Our target was lysozyme, an enzyme that breaks down bacterial cell walls, and the binder was a nanobody.

Target sequence: MSNIKYIIVHCSYTPDNMDIGVETIDRWHREKGWMGCGYHAVIKRDGTVELGRPLDKNGAHVKGMNSSSKGICLIGGMNRSKDGPALNFTDEQYESLRDLIDQWKDWHFPTAKVKGHTDFDKGKTCPNFDAELWYNEDKLEKTF

Starting nanobody: EVQLVESGGGLVQAGGSLRLSCVASGITRSDSLMAWYRQPPGNERDWVATILKSKTSSADSVKGRFTVSRDNAKNTLYLQMNSLEPEDTATYYCWDTAAIIWGQGTLVTVSS

Co-folded model of the target and the binder:
């Protein structure tokens, strides 16, 4: 029985002119000693979706929550000066994010709540917006 | 429940082309997130390409050579594979976000 309580939204904390994908994140996570990309999905700047960890496997994205959650990463979230957060995700990314969350809830995790990384780590603003508010009410509020 | 059947694999010389097919049956959706994975001999299953509605992406190792597409009328996902290389040798699997199980896969062998 799957005991998935959360779908947790992250960002890569990269500037909006750096459109990386799952293979770059996989490399970064392996450099940290992990088994590859810690997210289940990555959403690039043009809204295309790339797949990381299989849905039937735990991610490595939120300490203490990996066994009860699935992780989706949006590419972006750093300002162009590379010194702070920005809310710079594209319309295509929000569309794909909603699509993906809806499909995961419809097929596998109907009771899972949508949260942001910041909801479990007070030292972070990731994904730079209130993911729960955005998903449930279609309101976009910064977390920084 | 979604059932997936892959086909179109075979033996091909380096530089050649193949088109893989994956027929989806059961409870399906035209907007489902679908993907191709591959498992080289003795290795783990790796992501190859994804389609969500009209948006596609592919792994760097196959970008520009492989194209994923979907025919919703036939509930069929395709992988067009061009400029094949020996390192593309693998069993190719279709994946649908609704599916819990993998299909049997279709073997592609690229000879030098």
């Amino acid at each position: 029985m799957s005991n998935i309580k959360y779908i947790i939204v992250h960002c890569s904390y990269t500037p909006d002119n750096m459109d990386i994908g799952v293979e770059t994140i996989d490399r970064w996570h392996r450099e940290k000693g992990w088994m590859g990309c810690g997210y289940h999905a990555v959403i690039k700047r043009d809204g295309t979706v790339e797949l990381g960890r299989p849905l039937d496997k735990n991610g490595a994205h939120v300490k203490g929550m990996n066994s009860s959650s699935k992780g989706i990463c949006l590419i972006g979230g750093m300002n162009r000066s590379k010194d702070g957060p920005a809310l710079n995700f594209t319309d295509e990314q929000y569309e794909s994010l909603r699509d993906l969350i809806d499909q995961w809830k419809d097929w596998h995790f109907p009771t899972a709540k949508v949260k942001g990384h910041t909801d479990f780590d007070k030292g972070k603003t990731c994904p730079n917006f209130d993911a729960e508010l955005w998903y449930n009410e279609d309101k976009l509020e910064k977390t920084f | 429940e979604v059932q997936l059947v892959e086909s179109g694999g075979g033996l091909v010389q380096a530089g050649g082309s193949l088109r893989l097919s994956c027929v989806a049956s059961g409870i399906t959706r035209s907007d489902s997130l679908m993907a191709w994975y591959r498992q080289p001999p003795g290795n783990e299953r790796d992501w190859v390409a994804t389609i969500l509605k009209s948006k596609t992406s592919s792994a760097d190792s196959v970008k520009g050579r492989f194209t994923v597409s979907r025919d919703n009328a036939k509930n069929t996902l395709y992988l067009q594979m061009n400029s094949l290389e020996p390192e593309d040798t693998a069993t190719y699997y279709c994946w649908d976000t609704a599916a819990i199980i993998w299909g049997q896969g279709t073997l592609v062998t690229v000879s030098s």

The site combined a helical stretch from the target's Glu92 to His108, a strand carrying Val49 and Leu51, the loop around Leu55, and another helix bearing Glu23. Numbering runs sequentially along each chain, without an antibody scheme.

Every structure and every change in binding you will meet here was computed, and none was measured. Each variant was built on the best design so far, the baseline, and compared with it.

## Variant 1

We began with T50M+L52K+S57K, all in CDR2, and got a far poorer predicted binder. The binder's Thr50 had hydrogen-bonded to the backbone of target Val49, its Leu52 had rested on Ser96, and its Ser57 had hydrogen-bonded to Glu50. Lysines might seem suited to this acidic neighborhood, but no reliable complex emerged, so we could not tell which swap was responsible. The starting design stayed.

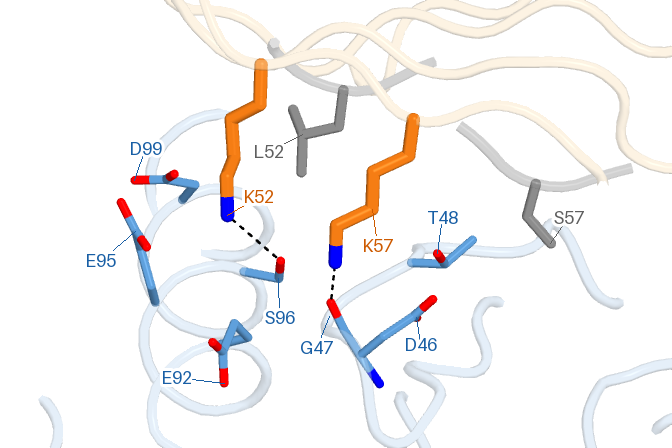
L52K and S57K near target Thr48, Glu95, Ser96 and Asp99, with old side chains in gray, new ones in orange and target residues in blue. Only one of the repeated predictions is pictured each time, with dashes for its possible hydrogen bonds; the discussion ignores those that don't recur across predictions.

## Variant 2

L52F+T97Q was predicted to bind more tightly. In CDR2, Phe52 left leucine's contact with target Ser96 and settled against Val49, Asp99, Leu100 and Gln103. In CDR3, Gln97 kept threonine's hydrogen bonds to target Trp104 and the His108 backbone, and now packed against Leu55 and Trp104 instead of Gln103.

Both larger side chains plausibly covered more greasy surface, outweighing the binder's lost hold on Val49 through Thr50. The pair became the baseline.

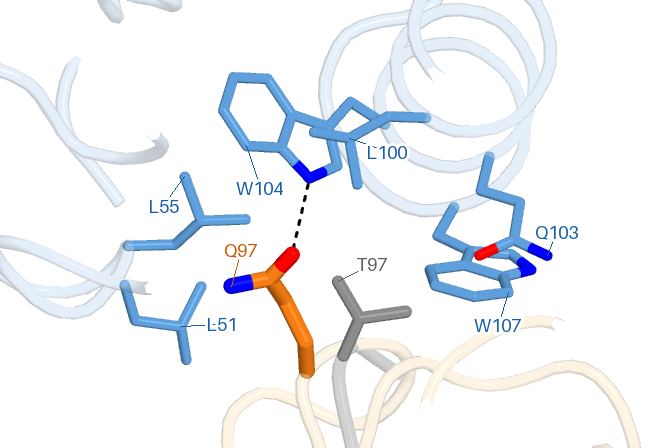
T97Q among target Leu55, Gln103, Trp104 and Trp107.

## Variant 3

L33I+T50I was computed to be unfavorable. In CDR1, Leu33 had lain against target Val49 and Leu51, whereas isoleucine reached only Leu51. In CDR2, Ile50 pressed on both, where threonine had only grazed them. The binder's Lys53 gained a salt bridge to target Asp99, but its Asp31 lost a side-chain hydrogen bond to Gln103. Packing may simply have been redistributed at a cost, and neither swap was kept.

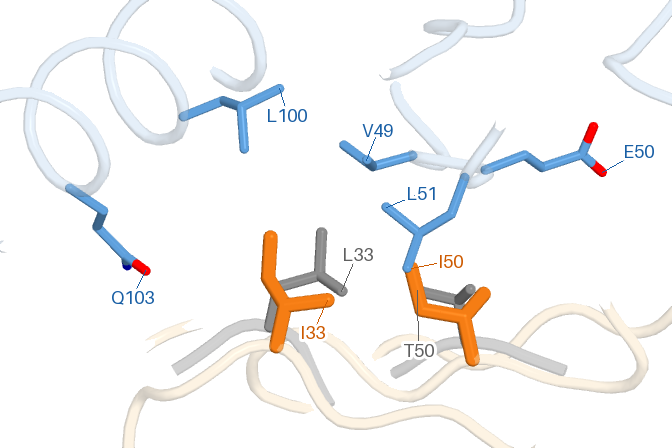
L33I and T50I beside target Val49 and Leu51.

## Variant 4

For D31S+L33Y+Q97F, the predicted effect was strongly negative. In CDR1, Asp31 had hydrogen-bonded to target Gln103, and Leu33 had covered Val49 and Leu51. CDR3's Gln97 had donated or accepted hydrogen bonds at the helix end, including one with target Trp104 that phenylalanine could not replace. The new rings may also have crowded the interface, but without a trustworthy pose that remained a guess. The baseline held.

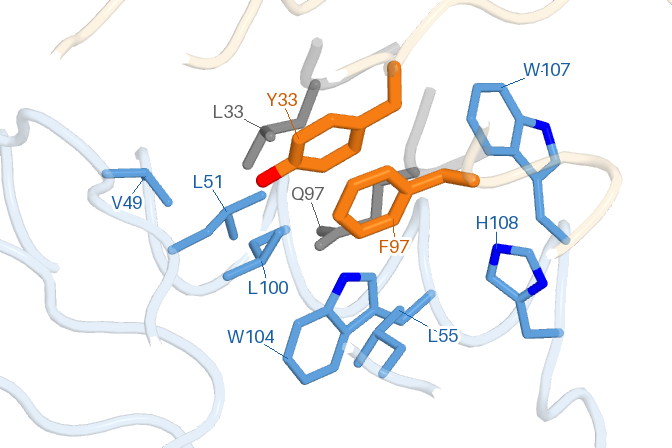
Q97F and L33Y with target Val49, Leu51, Leu55 and Trp104.

## Variant 5

A59K+W95L left predicted binding essentially unchanged. In CDR2, Lys59 kept alanine's contact with target Glu23 and added a salt bridge to it. In CDR3, Trp95 had spread over the target's Pro54, Leu55 and Asp56, while the smaller leucine merely brushed Leu51. A gain and a loss may have canceled, or neither may have mattered much. We stayed with the baseline.

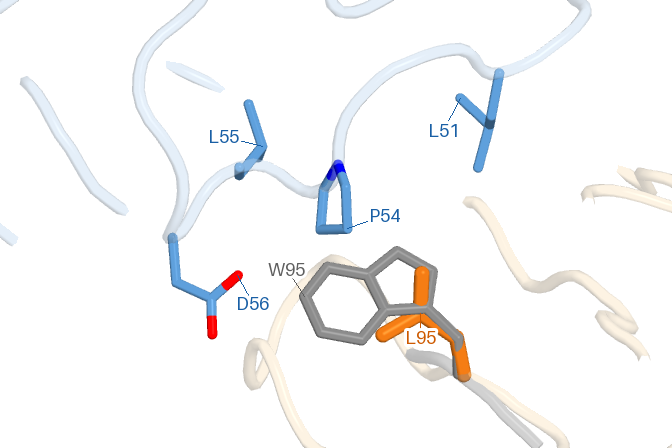
W95L near target Leu51, Pro54, Leu55 and Asp56.

## Variant 6

D31V+S57A gave a better predicted binder. In CDR1, Val31 gave up aspartate's hydrogen bonds to target Gln103 and hardly touched it. In CDR2, Ala57 skimmed target Thr48, Val49 and Glu50, just as serine had.

So the contacts did not explain the gain. Removing a negative charge may have helped, since the binder's Asp31 had sat near target Asp99 in the starting design. Both swaps were carried forward.

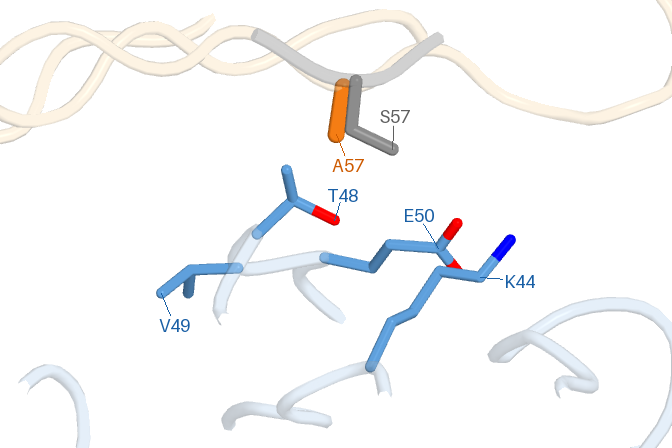
S57A facing target Thr48, Val49 and Glu50.

## Variant 7

K53L+A98S was predicted to destabilize the complex. In CDR2, Leu53 lay against target Asp99 as lysine had, but offered the acid no positive charge. In CDR3, Ser98 still touched target Trp107, without alanine's backbone hydrogen bond to His108. The binder also lost the salt bridge from its Arg29 to Asp106 and the hydrogen bond from its Gln97 to Trp104. This loosening along the helix probably mattered, and the variant was dropped.

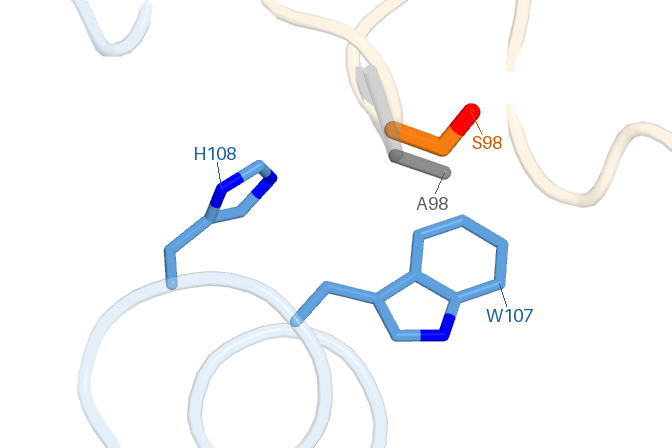
A98S next to target Trp107 and His108.

## Variant 8

With T50F+T56Q, both in CDR2, the nanobody was predicted to bind more weakly. Phe50 packed against target Val49 and Leu51, which threonine had scarcely reached. Gln56 found no lasting partner, where threonine had grazed target Thr48. Meanwhile the binder's Leu33 came off Leu51, and CDR3 lost contacts with Trp104 and His108. Extra bulk at 50 may have displaced its neighbors. The baseline was unchanged.

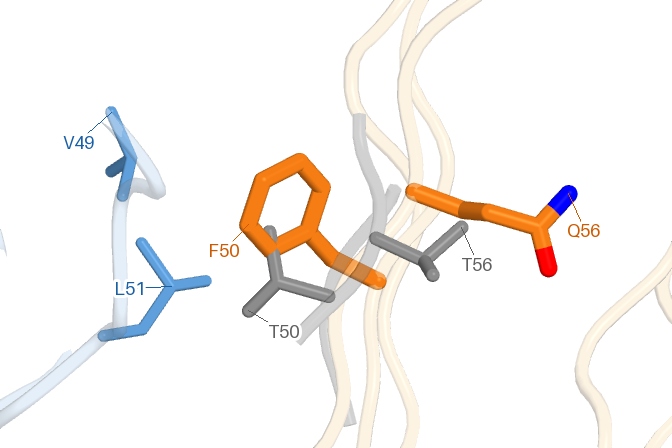
T50F and T56Q, shown with target Val49 and Leu51.

## Variant 9

R29M+S32V, in CDR1, was computed to be highly unfavorable. Arg29 had formed a salt bridge with target Asp106 and leaned on Trp107, and methionine held neither. Val32 packed on target Gln103, where serine had only brushed Trp107, and nearby binder residues gained backbone hydrogen bonds to Gln103. Those gains apparently could not replace an arginine that suited both an acid and an aromatic ring. Both swaps were discarded.

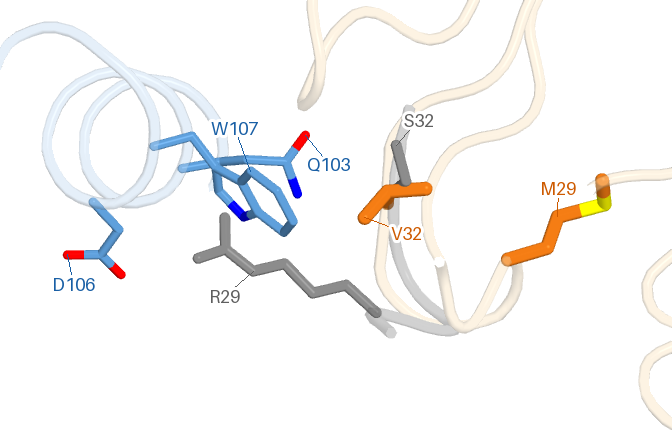
S32V and R29M by target Gln103, Asp106 and Trp107.

## Variant 10

The predicted effect of K55R+A99Y+I100L was positive. In CDR2, Lys55 had touched target Gly47 and Thr48 and hydrogen-bonded to the Asp46 backbone. Arginine kept Gly47 and reached the helix, forming a salt bridge with Glu95 and a hydrogen bond with Ser96.

In CDR3, position 99 had no stable contact before or after. The binder's Leu100 retained isoleucine's packing on target Met1, Leu55 and His108 and added Asp56. Arginine's long, branching tip offered the likeliest explanation, though it was not tested alone. All three joined the baseline.

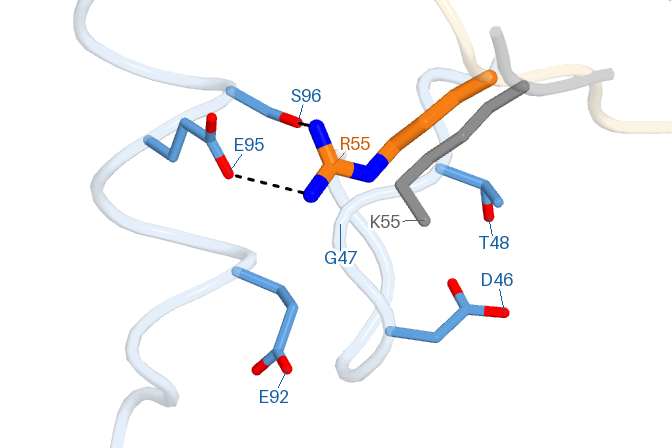
K55R with target Asp46, Gly47, Glu95 and Ser96.

## Variant 11

A35M+F52Y was predicted to destabilize the complex severely. Ala35, in CDR1, had sat just within reach of target Leu51, and CDR2's Phe52 had nestled among target Val49, Asp99, Leu100 and Gln103. The variant had no dependable pose. Methionine may have lacked room, or tyrosine's hydroxyl may have been buried without a partner. We kept the baseline.

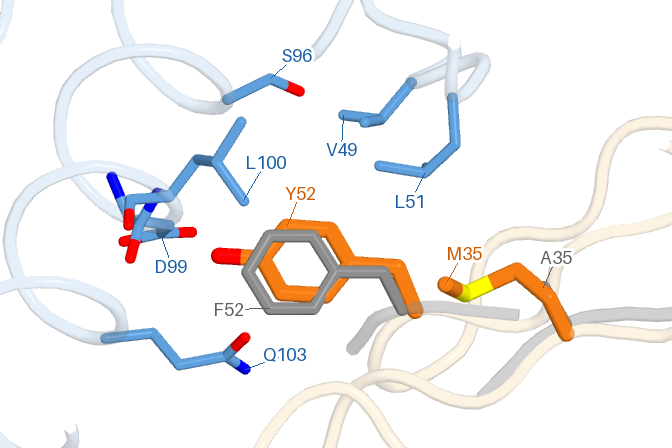
F52Y and A35M near target Val49, Leu51, Asp99 and Leu100.

## Variant 12

F52M+Q97I was a much poorer predicted binder. It removed the CDR2 ring that lay against target Val49 and Leu100, along with the CDR3 amide that hydrogen-bonded to Trp104. The complex could not be modelled convincingly, so there were no new contacts to read. Hydrophobicity alone seemed insufficient to replace this pair, and the variant was set aside.

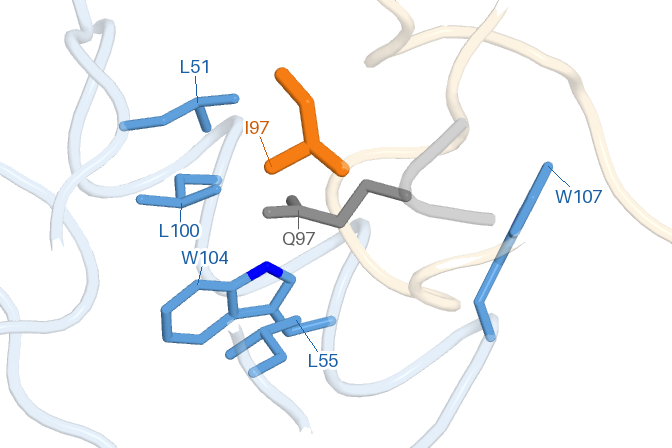
Q97I amid target Leu55, Trp104 and Trp107.

## Variant 13

S58Y+A98F was predicted to bind far more weakly. In CDR2, Tyr58 only skimmed target Glu50, like serine before it. In CDR3, Phe98 preserved alanine's contact with target Trp107 and its backbone hydrogen bond to His108. Yet the binder's Phe52 slipped off Val49, and its Gln97 lost the bond to Trp104. The added rings found no new partners and may have nudged the nanobody out of position. Neither was retained.

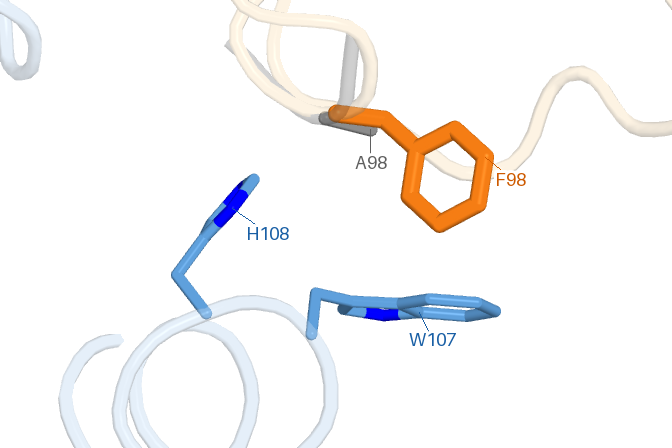
A98F alongside target Trp107 and His108.

## Variant 14

For L33F+R55S+L100F, the predicted effect was negative. In CDR1, Phe33 kept leucine's contacts with target Leu51 and Trp107 and added target Leu100. In CDR3, Phe100 likewise extended leucine's packing to target Phe109. But in CDR2, Ser55 lost arginine's links to target Gly47, Glu95 and Ser96, and the binder's Lys53 left Asp99. Broader packing apparently did not repay the loss of these contacts, so the baseline stood.

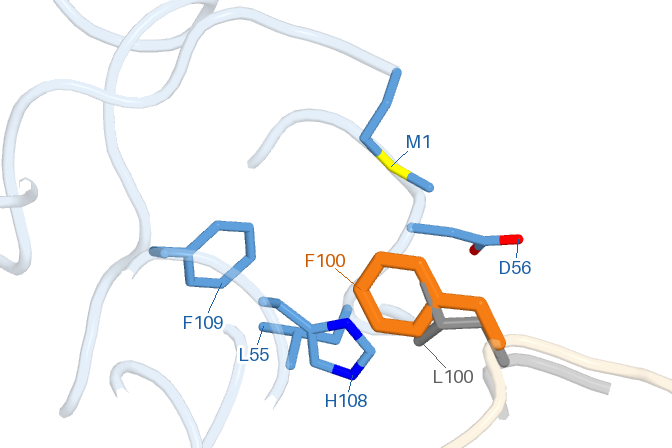
L100F against target Met1, Leu55, His108 and Phe109.

## Variant 15

S58A+A98N was predicted to stabilize the complex. In CDR2, Ala58 remained at the fringe of target Glu50, as serine had been. In CDR3, Asn98 kept alanine's contact with target Trp107 and the backbone bond to His108, and added a hydrogen bond to Gln103. A compact amide may have reached a partner that alanine, serine and phenylalanine did not, although S58A could have contributed. Both swaps entered the baseline.

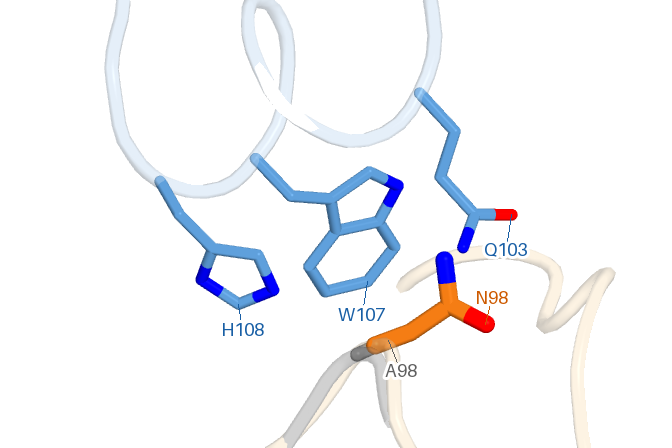
A98N with target Gln103, Trp107 and His108.

## Variant 16

T56Y+Y99L was computed to be unfavorable. In CDR2, tyrosine at 56 grazed target Thr48 no more closely than threonine had. In CDR3, Tyr99 had by now come to rest on target Trp107, and leucine largely lost that contact. The binder gained contacts from its Phe52 to Gln103 and its Arg55 to Asp99, but the missing ring-to-ring packing may have counted for more. The baseline was retained.

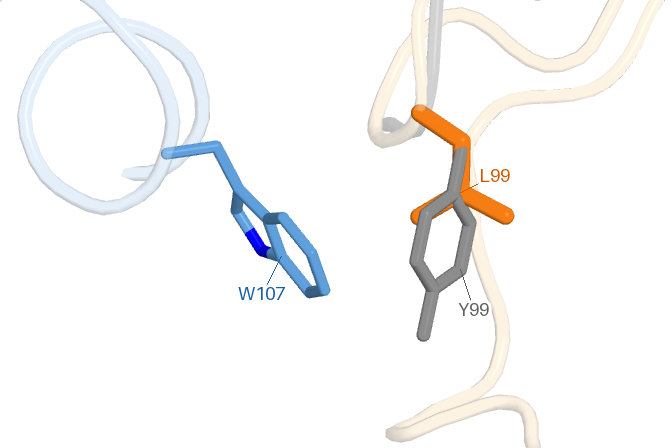
Y99L beside target Trp107.

## What the target wants

The best design was variant 15, a far better predicted binder than the start, with a confidently modelled interface. It carried D31V+L52F+K55R+S57A+S58A+T97Q+A98N+A99Y+I100L.

Final nanobody: EVQLVESGGGLVQAGGSLRLSCVASGITRSVSLMAWYRQPPGNERDWVATIFKSRTAAADSVKGRFTVSRDNAKNTLYLQMNSLEPEDTATYYCWDQNYLIWGQGTLVTVSS

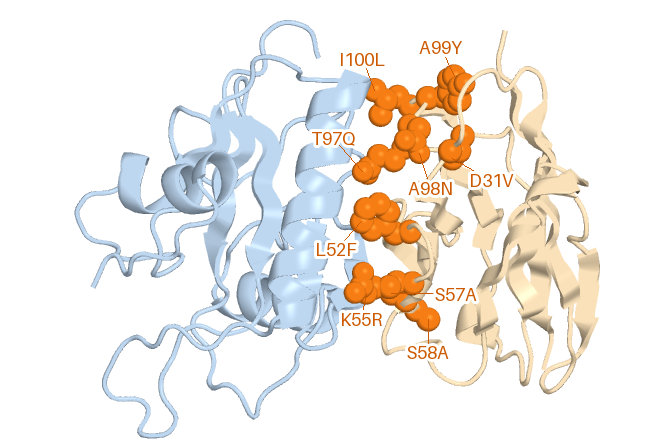
The whole final complex, with the target in pale blue, the binder in pale orange and side chains that differ from the start as orange spheres.

Because the swaps came in groups, the lessons for single positions are inferences. The predictions favored a hydrophobic center: binder Phe52 against target Val49 and Leu100, with Leu33 and the framework's Tyr37 and Trp47 around Leu51. In CDR3, they favored amides at 97 and 98 to hydrogen-bond with target Trp104 and Gln103, an aromatic at 99 against Trp107, and leucine at 100 against Met1, Leu55 and His108.

Along the acidic helix, they favored long, positive side chains: binder Arg29 for Asp106, Lys53 for Asp99 and Arg55 for Glu95. Modest, uncharged residues suited binder positions 31, 57 and 58.

They disfavored variants that removed those positive charges, replaced Leu33 or Phe52, made 97 purely hydrophobic, or added bulk at 35, 50, 56, 58 or 98 beyond the residues in the final design. Above all, the predictions favored new contacts that left the hydrogen bond to target Trp104 and the helix's charged partnerships intact.